# Shaping a minibinder against a bacterial oxidoreductase

The target is a bacterial NADP-dependent oxidoreductase domain-containing protein, possibly a single domain of it.

Target sequence: MTCSWAPVQLGRTDLRVVPLGLAASYGIGDKDVERAFERGLNLYYWGSQRSPEFGRALKRIASRDRGKVVTVIQSYARSPSRIARSLENALRALRLEYADVLLLGWWNLPPHERILAGAADLVRRGKARHLMLSCHHRPTFPALARDPRVGLLMLRYNAAHPGAEWDVFPHLESNRPGVVAYTTTSWRQLLDPAFVPTGERVPTGTDCYRFVLSSPYVDACYTGPRNGAELDSAMRALDLGPMNEEELAWMRRVGANVRERTRLRARGMSLADRLMNFLSGFGFRTAGELPRSGG

Starting binder, 87 residues: MEELSKEELQAYAAVLFNSAVQYISDETGESVEDVAEALTPVFLKELKKISIEEVENSNFSTDKFDDEPLKDIDKSVFLQILRLVQS

The two are predicted to dock like this:
Amino acid sequence: MTCSWAPVQLGRTDLRVVPLGLAASYGIGDKDVERAFERGLNLYYWGSQRSPEFGRALKRIASRDRGKVVTVIQSYARSPSRIARSLENALRALRLEYADVLLLGWWNLPPHERILAGAADLVRRGKARHLMLSCHHRPTFPALARDPRVGLLMLRYNAAHPGAEWDVFPHLESNRPGVVAYTTTSWRQLLDPAFVPTGERVPTGTDCYRFVLSSPYVDACYTGPRNGAELDSAMRALDLGPMNEEELAWMRRVGANVRERTRLRARGMSLADRLMNFLSGFGFRTAGELPRSGG
Amino acid sequence: MEELSKEELQAYAAVLFNSAVQYISDETGESVEDVAEALTPVFLKELKKISIEEVENSNFSTDKFDDEPLKDIDKSVFLQILRLVQS
């Protein structure tokens, strides 16, 4: 049922969405963003001013049909004042008076009470209708799900990273938050023939969305297409519907192999080296050939 | 430049930690929980080794990250974290 064009309710919220949401990305043009809306997609996640075409399209959609689009605005800020500023800046840029969802992104533990209360005050004042939390540490989600101020959860879930099936889904009560999955960079690994078991079919993007939307615990998932063809591939998942048992078993075999192969490939490097490789993505020079001890 | 409280800087440092954990989990295939446990004694030690001067003189940017979890950690926030850790 969730893998179709039929709108679904996002858990205990009053939000109804077609279960494929469109995330801002590099490269997708504003005509394709508007085409997605005309086709029926109504969950729109805007968190990056690096995608001005997406923002322009969303602004046009909302100016005509505000009540038909569900907007998600993300903040990575870690203080009440910066969260408020970040939301107000996004609302101004999109010419919106409110967001349907304020997403507090990339938490590991529940936000400190002062911070969560500040975000909840934005909802009370009508700047957003619901709060959503995303978190890396999956054991955090059951506690977030019990907080009445938290209407939605955003979590990583795909065939290579199915941990929510153990750490999250079994712990959700029937009156649960909305669950929205994202499957960003891991999909490229699922699509890579080098990581797929010999003799198995290589998954497509369509297969990855079908897998995620076949879970009874996932209300929706995001797609971040770079162009119209990737958008069409994602939307095809809704045409094909949920995976049957054989298809799910195949995707789980592929996902397990992808995870094992990536684990083996990376085992030789120390955690300190991996951390510095990650941090070097900011563009500063890390320690050279040998780090200086004591320094 | 906004001066952040210690509590706010600790929350931003947690964003760096969580993002590093996810990156390493993706690279190694290890669970987020196992990576987080293993990285905990390493994280502050490695941040203490980072040259504040190199960061100040860099073209610091979040542009190379595909996901925007680090968007709000600009150069100023990152430097404040380093100064807190290295003080």

The site has two main regions. In one, a helix and the loop after it present the target's Leu271, Leu275, Met276, Phe278, Phe282 and Phe284, with Arg274 alongside. In the other, the target's Tyr76 and Trp106 lie among polar residues, including Arg78 and Arg82. The binder's first helix spans both regions, supported by its later helices and loops.

All structures and binding outcomes here are a model's predictions, not measurements. Each mutant carries replacements in the binder and is compared with the best design so far, initially the starting one.

## 1. Glutamate 68 to glutamine

Glu68, in the binder's fourth helix, rests against the target's Ser48 and Tyr76. Replacing it with the uncharged amide glutamine leaves the score about level. Gln68 makes a backbone-to-backbone hydrogen bond with Ser48, while the binder loses a hydrogen bond to Asn108 and a salt bridge to Arg138. The charge seems dispensable in this pose.

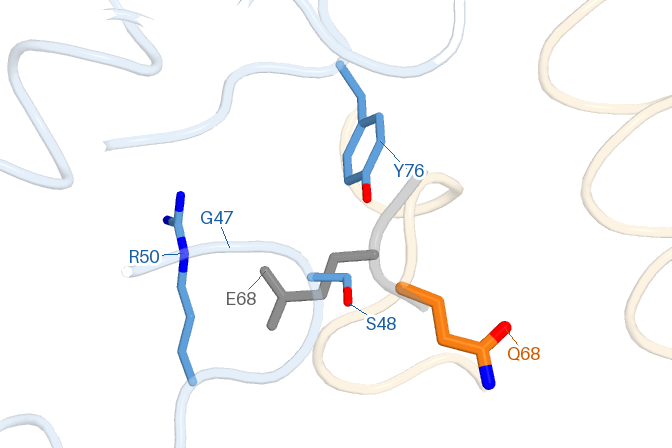
Glutamate 68 to glutamine, with the old side chain gray, the new one orange, and target residues Gly47, Ser48, Arg50 and Tyr76 blue. Each close-up shows one of several predicted models, with close polar atoms joined by dashes; a bond that most other predictions lack is treated as absent in the text.

## 2. Threonine 28 to serine

Thr28, in the first helix, leans on the target's Arg274, and serine removes its methyl group. By the model, the mutant is about as likely to bind. Ser28 only grazes Arg274, though new contacts appear elsewhere with the target's Leu279 and Arg156. The methyl probably contributes little.

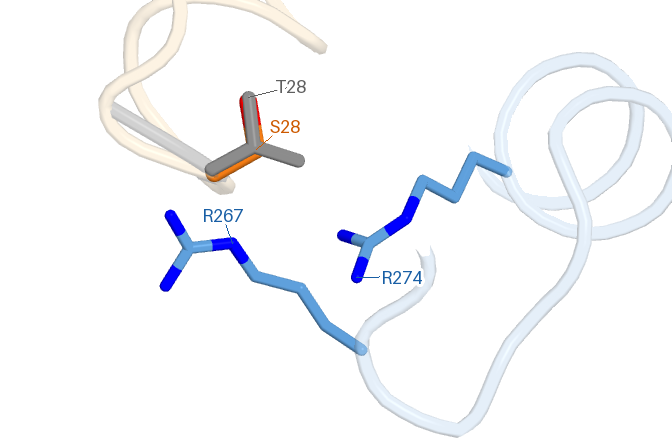
Threonine 28 to serine, near target Arg267 and Arg274.

## 3. Isoleucine 50 to tryptophan

The loop residue Ile50 nestles against the target's Met276 and Phe284. With tryptophan here, the mutant scores below the best design so far, and the model cannot place it reliably. Both side chains are hydrophobic, so the likely trouble is fitting a broad, rigid indole into a space suited to isoleucine.

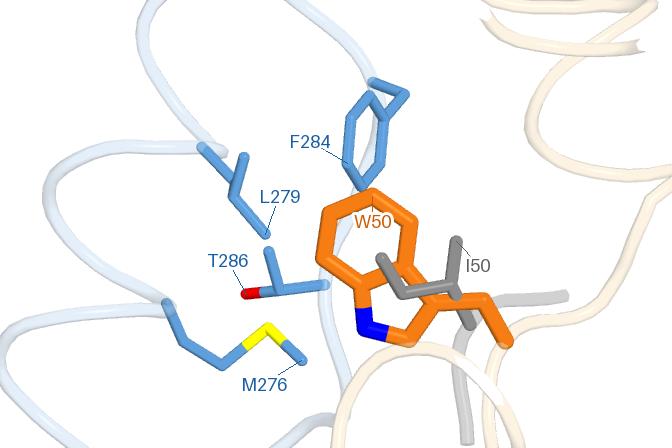
Isoleucine 50 to tryptophan, overlaid on the earlier pose beside target Met276, Leu279 and Phe284.

## 4. Serine 61 to proline

Ser61, in a binder loop, hydrogen-bonds through its backbone to the backbone of the target's Phe282. The proline mutant is less likely to bind, by the model, and its position on the target is uncertain. Proline has no amide hydrogen to donate and restricts backbone angles, either of which could disrupt this pairing.

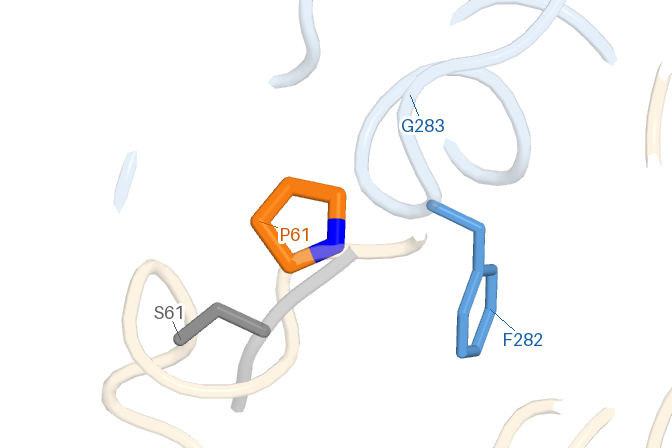
Serine 61 to proline, beside target Phe282 and Gly283.

## 5. Leucine 39 to phenylalanine and lysine 71 to isoleucine

Leu39, in the second helix, meets the target's Leu275, while Lys71, in the fourth, has no lasting partner on the target. Replaced together, they give a mutant that scores below the best design so far. No dependable pose emerges. Phenylalanine may crowd the leucine contact, or the β-branched isoleucine may unsettle its helix, but the two effects cannot be separated.

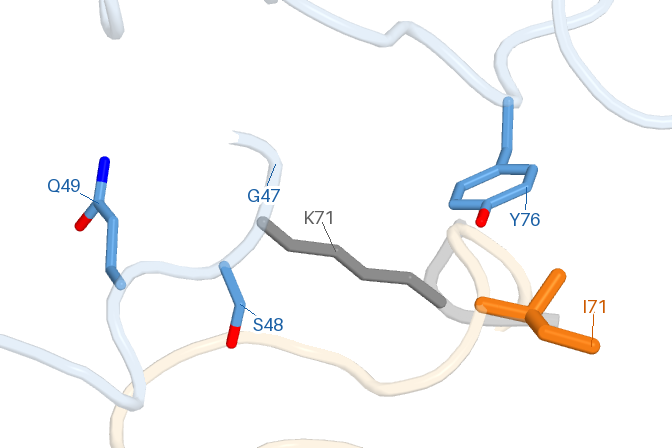
Lysine 71 to isoleucine, overlaid on the earlier pose near target Ser48, Gln49 and Tyr76.

## 6. Leucine 4 to threonine and threonine 28 to isoleucine

Leu4, in the opening loop, just brushes the target's Arg82, and Thr28 lies against Arg274. The pair of replacements makes no appreciable difference to the score. Thr4 holds no steady contact, and Ile28 reaches the target's Ala266 as well as Arg274. Elsewhere, the binder's Asp72 loses its salt bridge to Arg82, among other losses. Position 28 appears tolerant, accepting serine and, in this pairing, isoleucine.

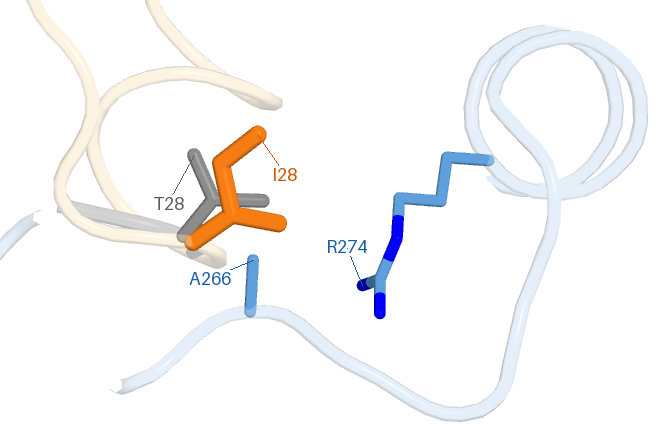
Threonine 28 to isoleucine, beside target Ala266 and Arg274.

## 7. Leucine 70 to isoleucine

Leu70, in the fourth helix, sits against the target's Phe278 and Phe282. Its isomer isoleucine scores on a par with it. Both aromatic contacts persist, suggesting that the rings accept either branching pattern in a hydrocarbon side chain of this size.

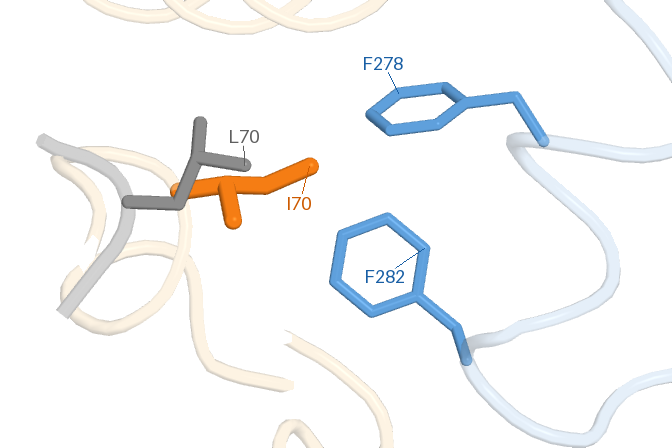
Leucine 70 to isoleucine, against target Phe278 and Phe282.

## 8. Glutamate 8 to glutamine

Glu8, early in the first helix, touches the target's Ser79. Neutralizing it to glutamine leaves the predicted chance of binding much the same. Gln8 hardly reaches Ser79, and nearby binder residues let go of the target's His112, Trp107 and Ala77. These contacts apparently carry little weight.

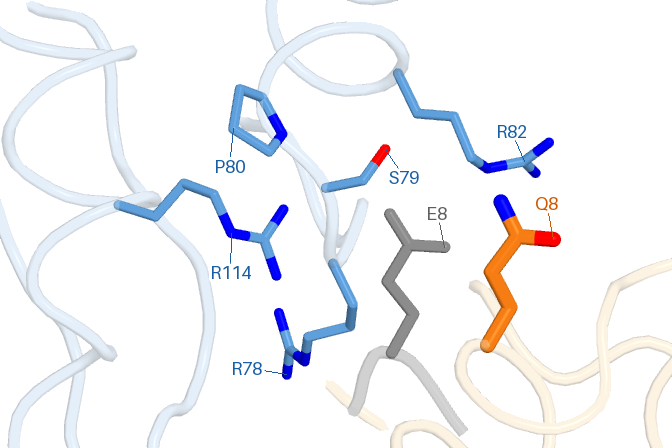
Glutamate 8 to glutamine, near target Arg78, Ser79 and Arg82.

## 9. Phenylalanine 65 to methionine and proline 69 to methionine

The loop residue Phe65 covers the target's Phe278, Gly281 and Phe282, and Pro69, in the fourth helix, meets Tyr76 and Trp106. With methionine at both positions, the score holds steady. Met65 keeps the same partners, while Met69 retains only Tyr76. A flexible hydrophobic chain can seemingly stand in for the ring at 65, at least in this combination.

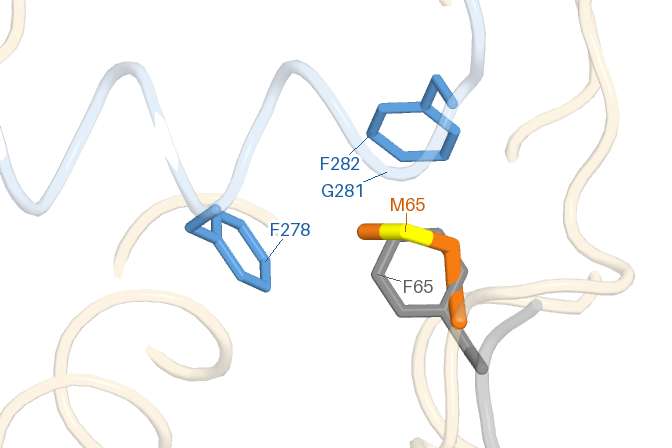
Phenylalanine 65 to methionine, beside target Phe278, Gly281 and Phe282.

## 10. Valine 55 to isoleucine

Val55, in the third helix, contacts the target's Phe284. Isoleucine adds one carbon, and the model finds binding about equally likely. Ile55 stays on Phe284, with scattered contacts gained and lost elsewhere. There seems to be room for a small extension, but no reward for it.

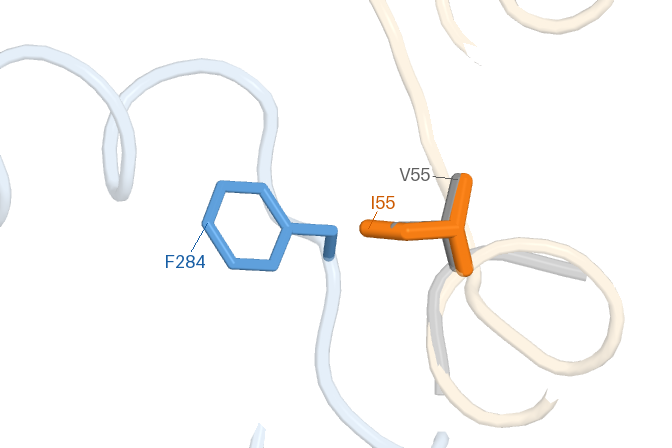
Valine 55 to isoleucine, against target Phe284.

## 11. Glutamate 27 to aspartate

Glu27, in the first helix, forms a salt bridge with the target's Arg274. Shortening it to aspartate scarcely moves the score. The bridge survives, probably because the long arginine side chain can adjust to the shorter reach.

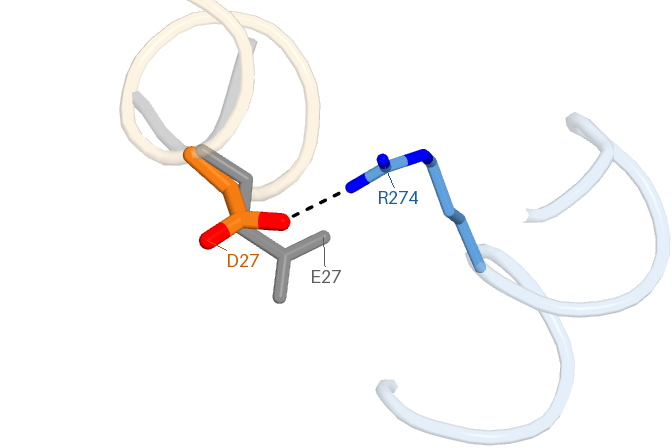
Glutamate 27 to aspartate, facing target Arg274.

## 12. Valine 55 to tyrosine

Val55, resting on the target's Phe284, now gives way to a large aromatic side chain. This mutant scores below the best design so far and has no trustworthy pose. Since isoleucine is tolerated, the position probably suits a compact aliphatic group and cannot accommodate tyrosine's ring and hydroxyl.

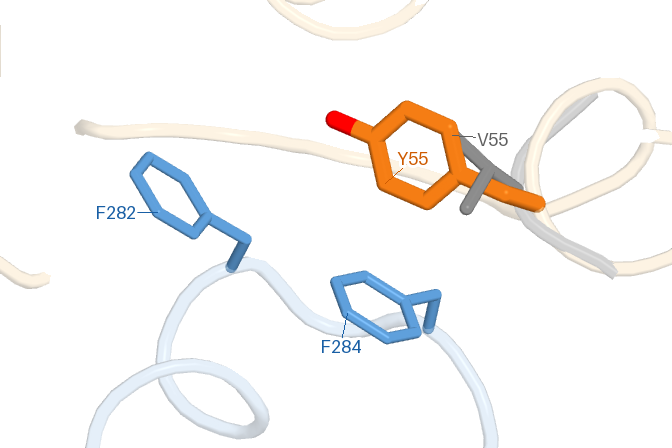
Valine 55 to tyrosine, overlaid on the earlier pose near target Phe282 and Phe284.

## 13. Glutamine 22 to glutamate

Gln22, in the first helix, lies against the target's Trp106. Giving it a negative charge produces an essentially unchanged score. Glu22 keeps Trp106 and also touches the target's His136, but forms no salt bridge, which may be why the charge brings no benefit.

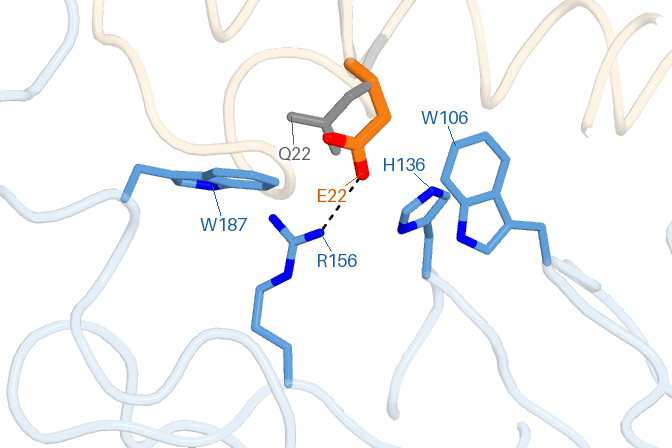
Glutamine 22 to glutamate, among target Trp106, His136, Arg156 and Trp187.

## 14. Aspartate 63 to glutamate

The binder's Asp63 occupies a loop and has no consistent contact with the target. Lengthened to glutamate, it ties with the best design so far. Glu63 finds no partner either, so the replacement presumably goes unnoticed at the interface.

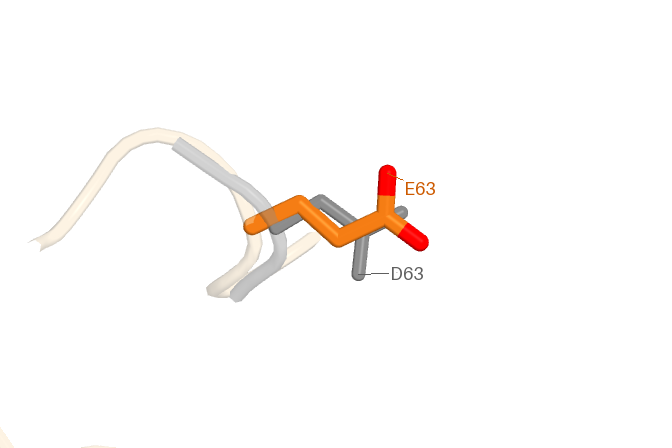
Aspartate 63 to glutamate, with no target residue close enough to draw.

## 15. Glutamate 2 to arginine and glutamate 27 to glutamine

Glu2, in the opening loop, forms salt bridges with the target's Arg82 and Arg85, and Glu27 forms one with Arg274. One replacement reverses a charge and the other removes one. The mutant scores far above the starting design and becomes the best design so far, with both replacements carried forward.

The pose shifts. Arg2 has no steady contact, and Gln27 rests on the target's Ala266. The binder's Glu7, Glu8 and Ala11 leave His112, Ser79 and Arg78, respectively. Further along that helix, Val15 settles on the target's Trp106, Ser19 hydrogen-bonds to it, and Gln22 reaches Arg156. Giving up the salt bridges may free the helix to seat better, although neither replacement is tested alone and neither can take the credit.

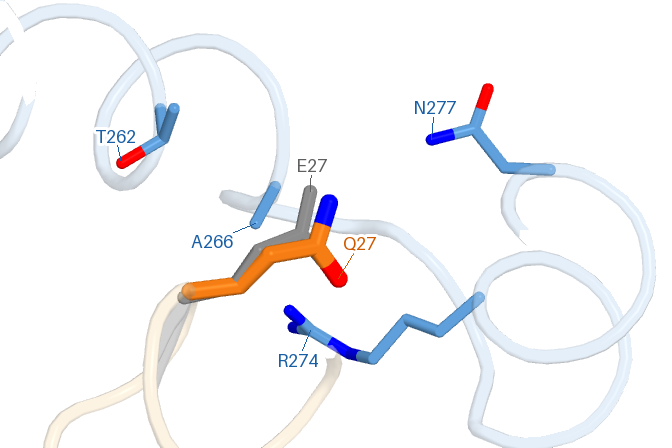
Glutamate 27 to glutamine, with the old binder overlaid on the new pose near target Ala266, Arg274 and Asn277.

## 16. Alanine 11 to aspartate

In the shifted pose, Ala11 of the first helix only skims the target's Tyr76. With aspartate here, the mutant is more likely to bind, by the model, and is kept as the best design so far.

Asp11 fits against the target's Tyr76 and Ala77 and forms a salt bridge with Arg82. The likely advantage is a carboxylate within reach of the arginine that Glu2 once engaged. Elsewhere, the binder's Gln27 gains a hydrogen bond to Arg274, and its Asp66 and Asp67 gain bonds to Tyr26 and the Thr183 backbone, while some bonds to Trp187 are lost.

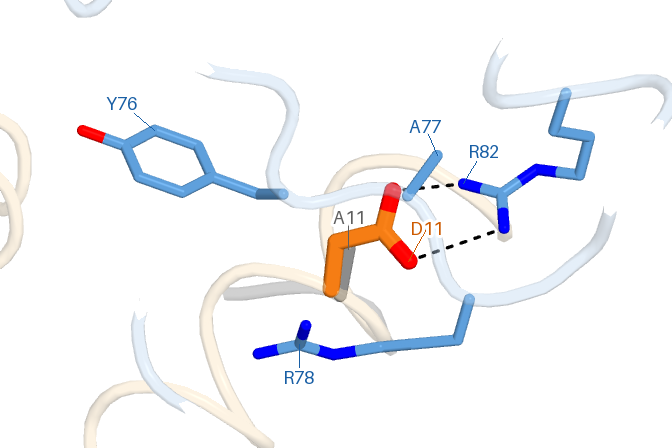
Alanine 11 to aspartate, beside target Tyr76, Ala77, Arg78 and Arg82.

## 17. Glutamate 46 to phenylalanine

Glu46, in the second helix, lies against the target's nonpolar Ala272 and Leu275. Substituting phenylalanine yields a mutant that scores below the best design so far, and the replacement is dropped. Phe46 keeps those partners and adds Met276, Leu279, Leu290 and Pro291. However, the binder's Ile24 loses Leu271, and Gln27 loses both Ala266 and its hydrogen bond to Arg274. The ring may gain its local packing by prying the first helix away.

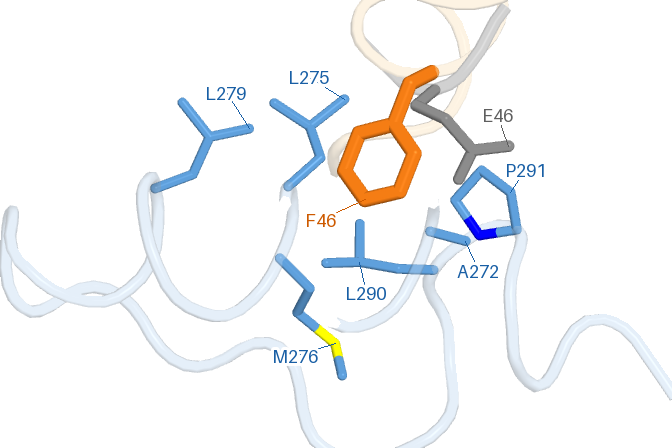
Glutamate 46 to phenylalanine, among target Ala272, Leu275, Met276, Leu279, Leu290 and Pro291.

## The resulting design

The best design overall is mutant 16, carrying Arg2, Asp11 and Gln27. It scores far above the start, and its interface is predicted with confidence.

Final sequence: MRELSKEELQDYAAVLFNSAVQYISDQTGESVEDVAEALTPVFLKELKKISIEEVENSNFSTDKFDDEPLKDIDKSVFLQILRLVQS

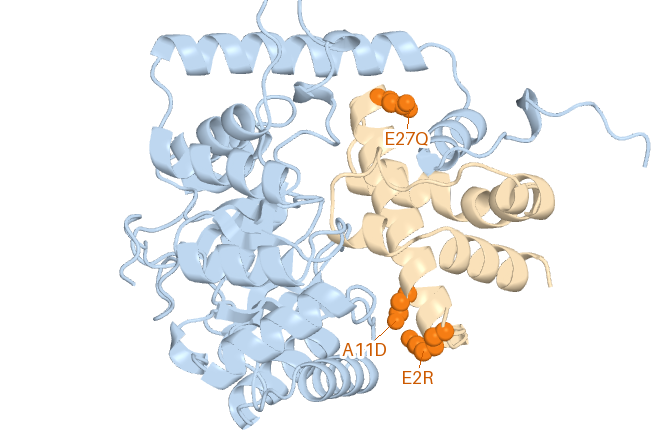
The final complex, with the target pale blue, the binder pale orange and the side chains that differ from the start as orange spheres.

## What this target wants from a binder

The predictions favor closely fitted hydrophobic side chains along the target's stretch from Leu271 to Phe284. The binder supplies Ile24, Leu39 and Phe43 around Leu271 and Leu275, then Ile50, Val55, Phe60, Phe65 and Phe78 around Phe282 and Phe284. Position 61 should keep a backbone able to pair with Phe282.

In the more polar region, the model favors an acid at binder position 11 facing Arg82, in the pose reached with Arg2 and Gln27 together. That pose sets the binder's Val15 and Ser19 against Trp106. Its Asp66, Asp67, Glu68 and Asp72 also hydrogen-bond to the target around Ser25, Tyr26, Ser48 and Thr183, though their individual worth in this pose is untested.

The predictions argue against proline at 61, large aromatics at 46, 50 and 55, and Phe39 combined with Ile71. Conservative replacements mostly change little. Neither an existing salt bridge nor a larger patch of contact guarantees better predicted binding, so each replacement is best judged by how the whole binder sits afterwards.